Q: The target is the phosphocarrier protein HPr from Tessaracoccus: MAVGIVVVSHSRRLAEAAVDLALQMVHDDPPPIALAAGTIDGGIGTDATAVTSAISEVDQGDGVVIFVDIGSAVMSAELGIELYGFGGHDIRVLAAPFVEGIMAGVIKVASGAGIDEVEAECVAAMGPKQAHLGTPEQVSAAPESNRSAQARGEARLVNEAGLHARPAAMFVAKARQFDAQVLVSKGVIGPAPATSSIGLATLDARMGDSLFIEATGAQAQEAVDALVRLIESDFAG

The starting minibinder is: NHLTPEEKEEEEAEKEDYAEIFALGIAELEEILEEIAKAIKSGTLTLALLAKLQNQINAFLIVGFMYKRKFLQ

Predicted structure:
């Protein structure tokens, strides 16, 4: 029996590439690995129920380690564990780098290591890069760039209550006026589609937070401009 | 029961905001389901439309989890 590996990512292509790279270091049977990455149509997103299914695929009773790509994937992973529902099973979301951690985890699981040793090696996997480059704490949370985006904008929330139900509804209504697909992020949280008020709520955006707005489509720039103005006008219209 | 009166008012306002955002989400979900029903009848159903549903459901789960962690521990 082996420790199971789950890879959670907003991008199926990213998850597949990271696993493929790690598997170059394994010459025999690969460790049990499952992906919970992207949406059903191949787009960007995470899915907590996909995480639960992935855990079930790889859980052999010796524990499961979970890797996440960016901050909002952590919530999906944690919810996936909750939905899986076996509190006696040892399932851990690792504070590890995505690529280096997966590589270390694949190698250690293939060597027959237990979950404590697997976690320690994965968490430590950033060490060589840190030693070479220096201090890691200066890195600000930047949103992942959408390479297909035709327009981008950023605006700071100035309303006291933040992106609560009414502002979220106004944002969605404004975005719908344009022939554009709009995604919204807060740092590493998101992206969330501007077609969904409850999706925007997952950002947990408060006064003072900056929202990054990306759009594609015929009216991408117009949509971004209007949405930035809406936020800057304190949702005046 | 360790909340001040002001903290209790803020907590109740937050819970009400969650209720409002869920109501908005329900209305949005109904729109998506109607769109799916029309696409099925016309033979135009796509994975992109199903992904729209998938994303909406996941948002409910995430926001529900946020509520649980904040108020129900």
């Amino acid at each position: 029996m082996a420790v199971g590996i789950v890879v959670v990512s907003h991008s199926r292509r990213l998850a597949e590439a990271a696993v493929d790279l790690a598997l170059q270091m394994v010459h025999d049977d690969p460790p049990p690995i499952a992906l919970a990455a992207g949406t059903i149509d191949g787009g960007i997103g995470t899915d907590a129920t996909a995480v639960t299914s992935a855990i079930s695929e790889v859980d052999q009773g010796d524990g499961v380690v979970i890797f996440v790509d960016i901050g909002s994937a952590v919530m999906s992973a944690e919810l996936g564990i909750e939905l899986y529902g076996f509190g006696g099973h040892d399932i851990r979301v690792l504070a590890a780098p995505f690529v280096e951690g997966i590589m270390a985890g694949v190698i250690k699981v293939a060597s027959g290591a237990g979950i404590d040793e697997v976690e320690a090696e994965c968490v430590a996997a950033m060490g060589p890069k840190q030693a070479h480059l220096g201090t890691p704490e200066q890195v600000s949370a930047a949103p992942e760039s959408n390479r297909s985006a035709q327009a981008r904008g950023e605006a700071r929330l100035v309303n006291e209550a933040g992106l609560h139900a009414r502002p979220a509804a106004m944002f969605v209504a404004k975005a719908r006026q344009f022939d554009a697909q709009v995604l919204v992020s807060k740092g590493v949280i998101g992206p969330a589609p501007a077609t969904s008020s409850i999706g925007l709520a997952t950002l947990d955006a408060r006064m003072g937070d900056s929202l990054f707005i990306e759009a594609t489509g015929a009216q991408a720039q117009e949509a971004v401009d209007a949405l930035v103005r809406l936020i800057e006008s304190d949702f005046a219209g | 029961n360790h909340l001040t009166p002001e903290e209790k008012e803020e907590e109740e306002a937050e819970k009400e905001d969650y209720a409002e955002i869920f109501a908005l989400g329900i209305a949005e979900l109904e729109e998506i389901l109607e769109e799916i029903a029309k696409a099925i009848k016309s033979g135009t159903l796509t994975l992109a439309l199903l992904a729209k549903l998938q994303n909406q459901i996941n948002a409910f789960l995430i926001v529900g989890f946020m509520y649980k962690r904040k108020f129900l521990q």

All structures and changes in binding here are computed predictions, not laboratory measurements.

Binder E14 has no steady contact with the target. What does E14->R do?

A: It is predicted to be tolerated, without gain. The arginine finds no steady partner either, which probably explains why. The starting design remains the parent, meaning the best design so far, from which each variant is made.

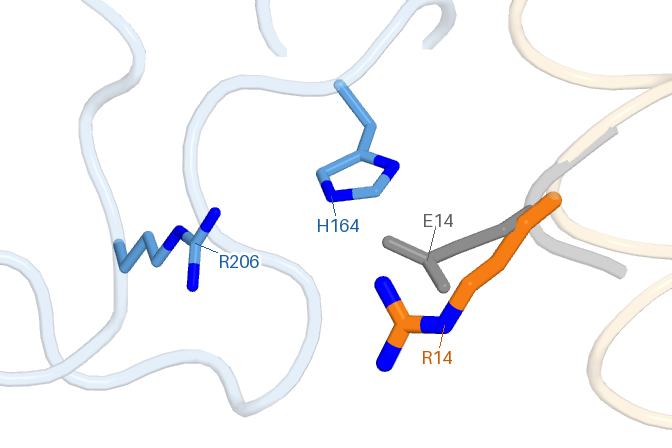
E14->R near target H164 and R206, with the old side chain gray, the new one orange and target residues blue. Here and below, any dashes link polar atoms that lie close in one sampled model; the text counts only contacts that most of the models share.

Q: Binder I21 lies against target A165, S197, I198 and A201, while Q56 hydrogen-bonds to target S196. What about I21->F + Q56->E?

A: Predicted affinity rises, and this becomes the parent. F21 trades target I198 for H164 and A168, while E56 keeps the hydrogen bond and adds target I198. The ring may fill its site better, but either mutation could be responsible.

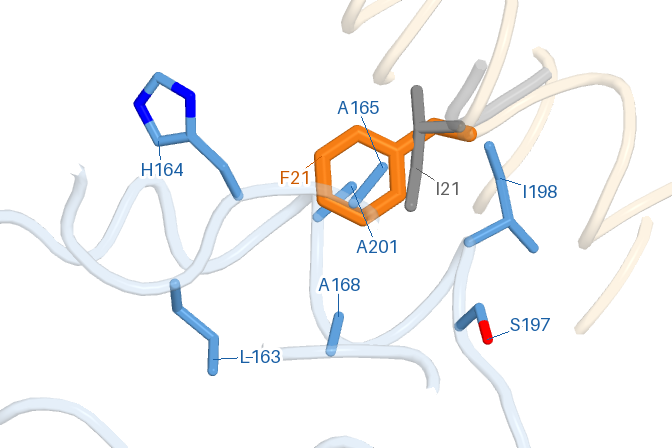
I21->F among target H164, A165, A168 and I198.

Q: Binder F21 now spans target H164, A165, A168, S197 and A201. How does F21->L fare?

A: It scores below the parent. Leucine reaches target I198 but loses H164 and A168, suggesting that the ring's reach matters. A salt bridge that this parent forms between binder E14 and target R206 also goes.

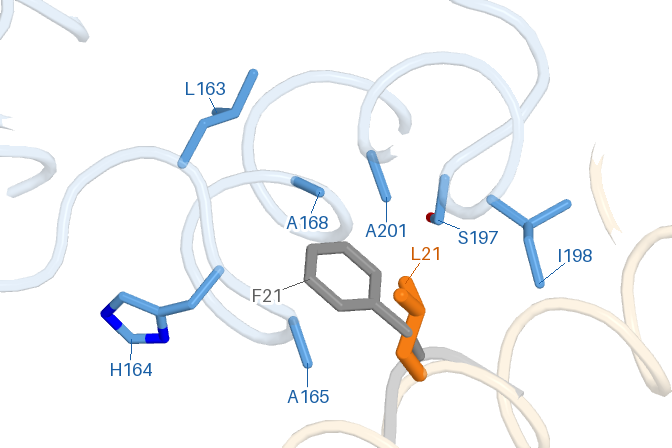
F21->L among target H164, A168 and I198.

Q: Binder D17 touches target H164 and hydrogen-bonds to the A165 backbone. What if it changes along with the ring, in D17->N + F21->H?

A: The pair is computed to be unfavorable. N17 keeps those contacts, while H21 gains a bond to the target A165 backbone but loses A168 and S197. The cost could lie in the more polar ring or the missing charge.

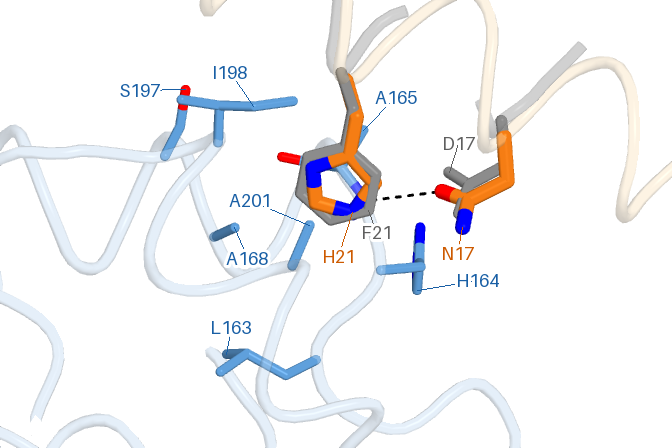
D17->N + F21->H beside target H164, A165 and A168.

Q: Binder G25 grazes target I198, and N58 touches target D47 while hydrogen-bonding to the T46 and A48 backbones. And G25->M + N58->K?

A: Predicted affinity falls sharply. No reliable binding arrangement emerges, so contacts cannot explain the drop. Crowding by methionine and loss of the asparagine's bonds are both plausible.

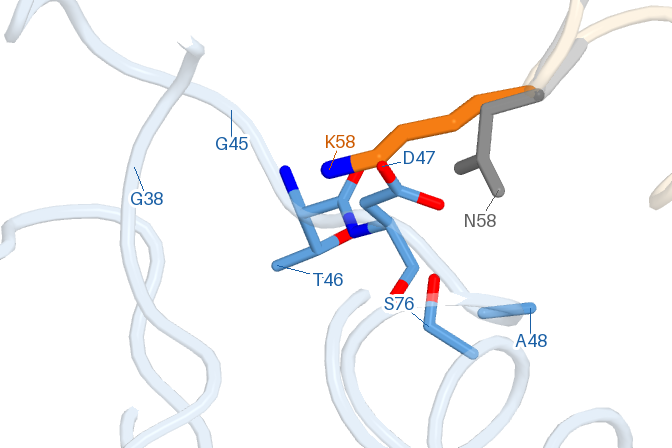
N58->K overlaid on the parent's pose, near target T46, D47 and A48.

Q: Binder A59 rests against target I198. Does A59->S matter?

A: It is computed to be neutral. Serine keeps that contact, probably because it is nearly as small.

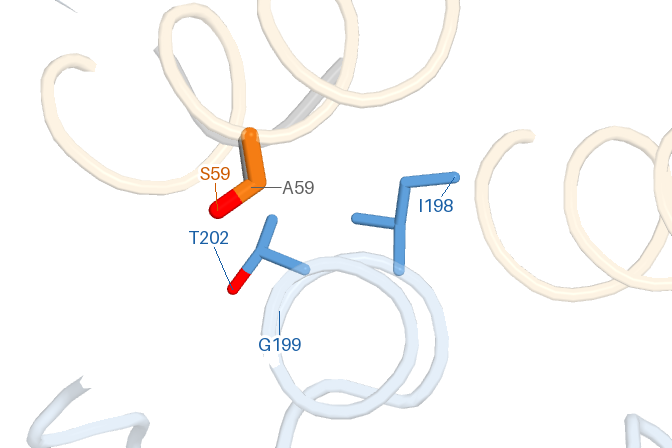
A59->S beside target I198, G199 and T202.

Q: Binder E31 forms a salt bridge with target R176. What happens with E31->H?

A: That is expected to hurt. Histidine only brushes the arginine, so the lost charge pairing is the likely cause.

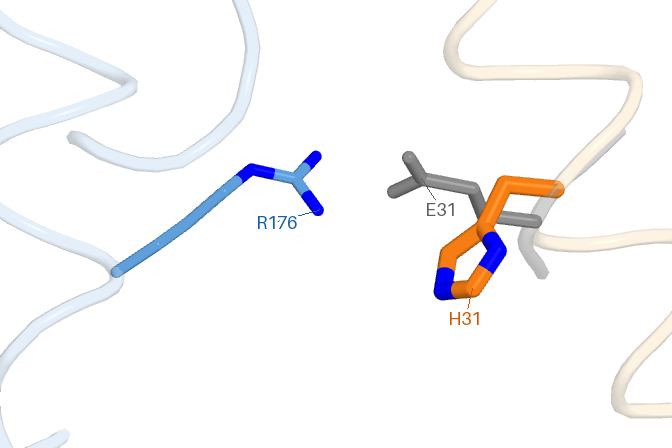
E31->H opposite target R176.

Q: Binder N55 skims target T39, I44, G45 and T46. How about N55->E?

A: The mutation is predicted to be advantageous and is carried forward. E55 settles against target T39, and binder E28 gains a hydrogen bond to the target I198 backbone. Both binder helices may sit more snugly as a result.

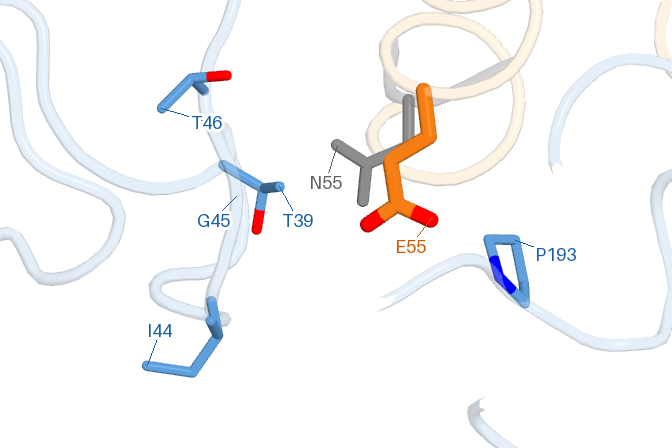
N55->E near target T39, I44, G45 and T46.

Q: Binder Q54 touches target T39 and hydrogen-bonds to D47 and the I40 backbone, while F60 just reaches target I198. What of Q54->H + F60->V?

A: This variant scores below the parent. H54 bonds to target D47 and T49 but loses T39 and the I40 backbone bond, while V60 contacts target I198. The lost bond may matter, though neither mutation is tested alone.

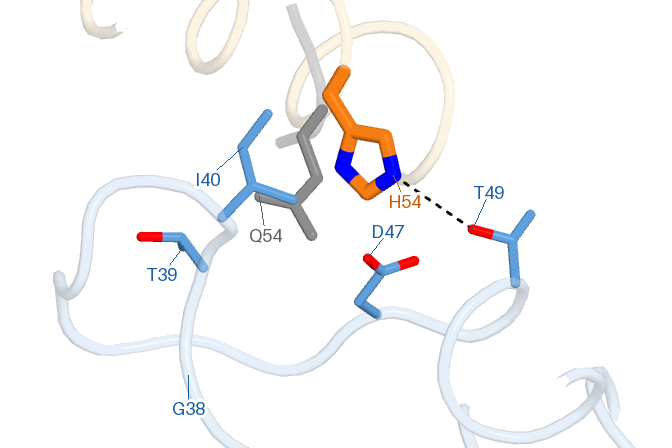
Q54->H among target T39, I40, D47 and T49.

Q: Binder I62 meets target M75, L79 and T202, and V63 meets target I198, A201 and T202. What does I62->Y + V63->G do?

A: It is predicted to be severely damaging, and the binder cannot be placed reliably. Tyrosine may be too bulky, and glycine removes a nonpolar side chain and tends to weaken helices.

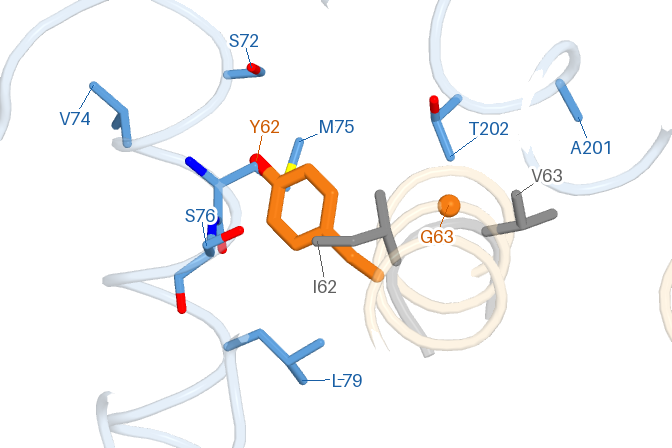
I62->Y + V63->G overlaid on the parent's pose, near target M75, L79, A201 and T202.

Q: Given binder F60's light contact with target I198, what about F60->M?

A: Predicted affinity holds steady, so the parent stays. Methionine leans on target I198, apparently an adequate nonpolar substitute.

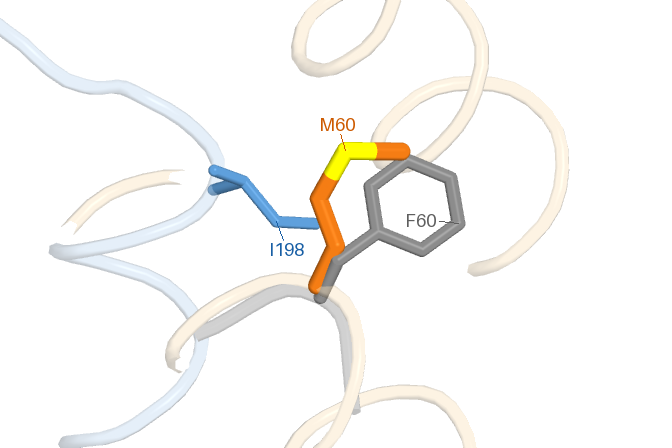
F60->M beside target I198.

Q: F21->I restores the binder's original residue where the ring touches target H164 and A168. How does it compare?

A: It is computed to be unfavorable. Like leucine, isoleucine gains target I198 but misses H164 and A168, which supports a role for the ring in this parent.

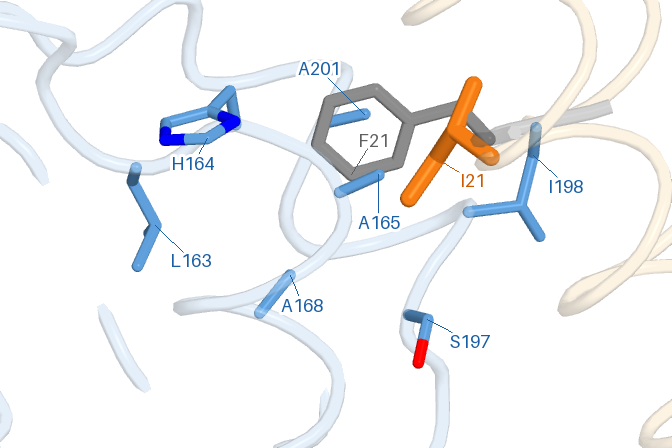
F21->I among target H164, A165, A168 and I198.

Q: What about D17->S, where the binder's aspartate engages target H164 and the A165 backbone?

A: Predicted affinity falls. Serine hardly reaches either residue and seems too short to keep the hydrogen bond. Binder N58 also stops resting against target D47.

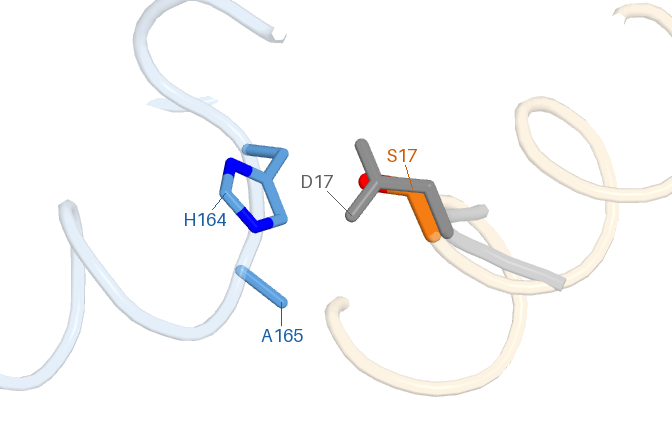
D17->S beside target H164 and A165.

Q: And F21->I + F60->M, replacing the binder's rings beside target H164 and I198, respectively?

A: The combination is expected to hurt. I21 loses target H164, A168 and S197, M60 contacts target I198, and binder E14 loses its bridge to target R206. The single mutations point to F21->I as the cause.

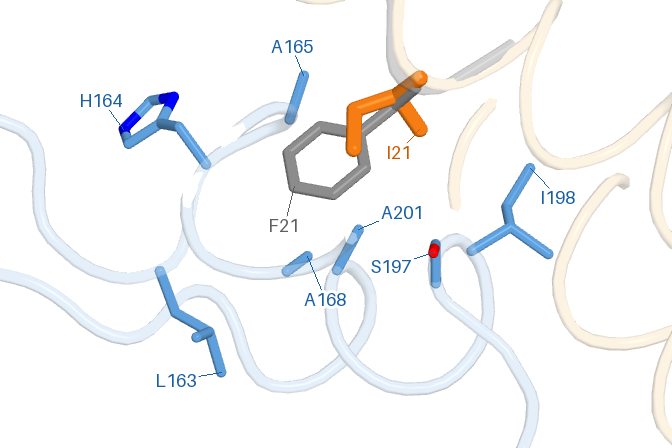
F21->I near target H164, A168, S197 and A201.

Q: Neither E10 nor I26 of the binder steadily touches the target. What comes of E10->A + I26->D?

A: It scores above the parent and replaces it. The binder shifts, with D26 grazing target H10 and binder A10 still without a partner. Binder L47 and A51 leave target D41, and binder E28 loses its bond to target I198. These contacts do not explain the gain.

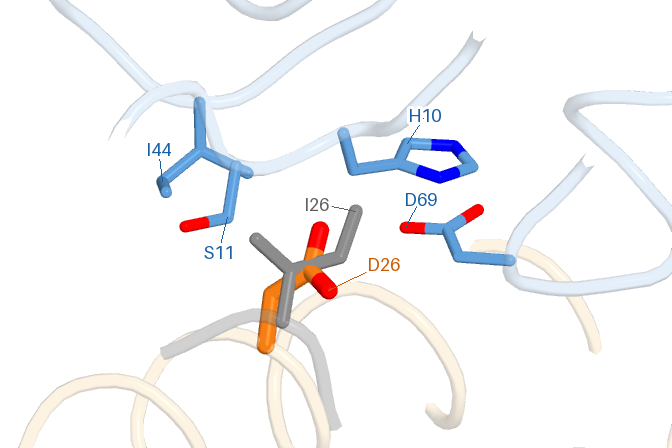
I26->D near target H10, S11, I44 and D69, with the old binder overlaid on the new pose.

Q: In this parent, F21 retains its contacts and F60 touches target I70 and I198. What does F21->I + F60->M do here?

A: It is predicted to be tolerated, though it is not kept. I21 again loses target H164 and A168, and M60 loses target I70. However, the binder moves, so its D26 forms a salt bridge with target R13, and its I57 and L61 meet target L14 and I70. Those gains may offset the missing ring.

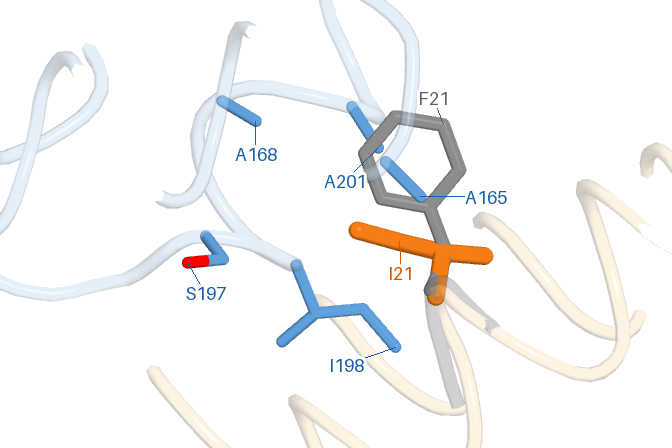
F21->I near target A165, A168 and I198, with the old binder overlaid on the new pose.

Q: Binder E30 brushes target I44. What follows from reversing its charge with E30->K?

A: The mutation is computed to be favorable and joins the parent. The pose shifts, yet K30 has no steady target partner, so the contacts offer no clear reason.

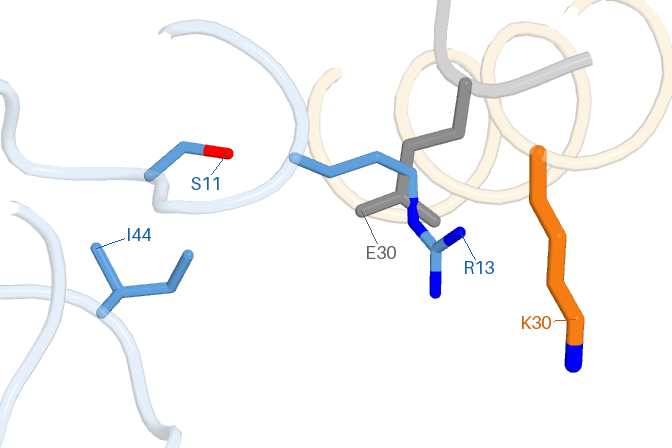
E30->K near target S11, R13 and I44.

Q: Binder L29 makes no lasting target contact. How does L29->Y fare?

A: It scores far below the parent. Y29 meets target H10, D69 and I70, hydrogen-bonding to D69, and binder L33 and I36 gain contacts as the pose shifts. But binder D17 loses target H164 and A165, and binder L24 also leaves A165. The new contacts seem to displace more valuable ones.

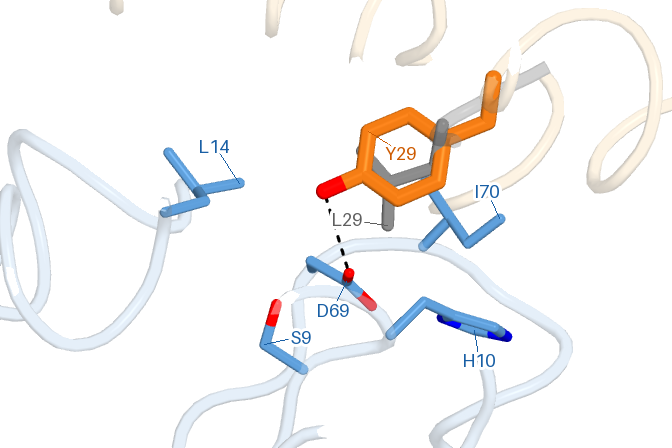
L29->Y near target H10, D69 and I70, with the old binder overlaid on the new pose.

Q: Which design is best overall?

A: The one carrying E10->A + I21->F + I26->D + E30->K + N55->E + Q56->E. It scores far above the start and has a confidently predicted interface: NHLTPEEKEAEEAEKEDYAEFFALGDAELKEILEEIAKAIKSGTLTLALLAKLQEEINAFLIVGFMYKRKFLQ

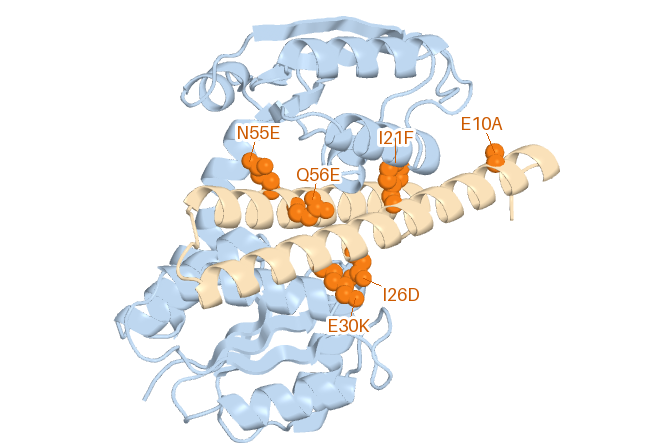
The final complex, with the target pale blue, the binder pale orange and side chains that differ from the start as orange spheres.

Q: What does this target want from a binder?

A: The predictions favor nonpolar cover over target A165, I198 and A201, edged with acidic side chains. On the binder's first helix, phenylalanine at 21 reaches target H164 and A168, with F22 and L24 alongside. Binder D17 hydrogen-bonds to the target A165 backbone, E28 bonds to target S197, and E31 pairs with target R176.

On the second helix, E56 bonds to target S196, while A59, F60, I62 and V63 cover the patch around target I198 and T202. Serine is tolerated at 59 and methionine at 60. Binder E55 and K30 are favored too, although neither has a steady contact in the final complex.

The predictions argue against serine at 17, histidine at 31, and an aliphatic residue at 21 unless other contacts compensate. They most strongly disfavor G25->M + N58->K, I62->Y + V63->G, and L29->Y, which appears to draw the binder away from target H164 and A165.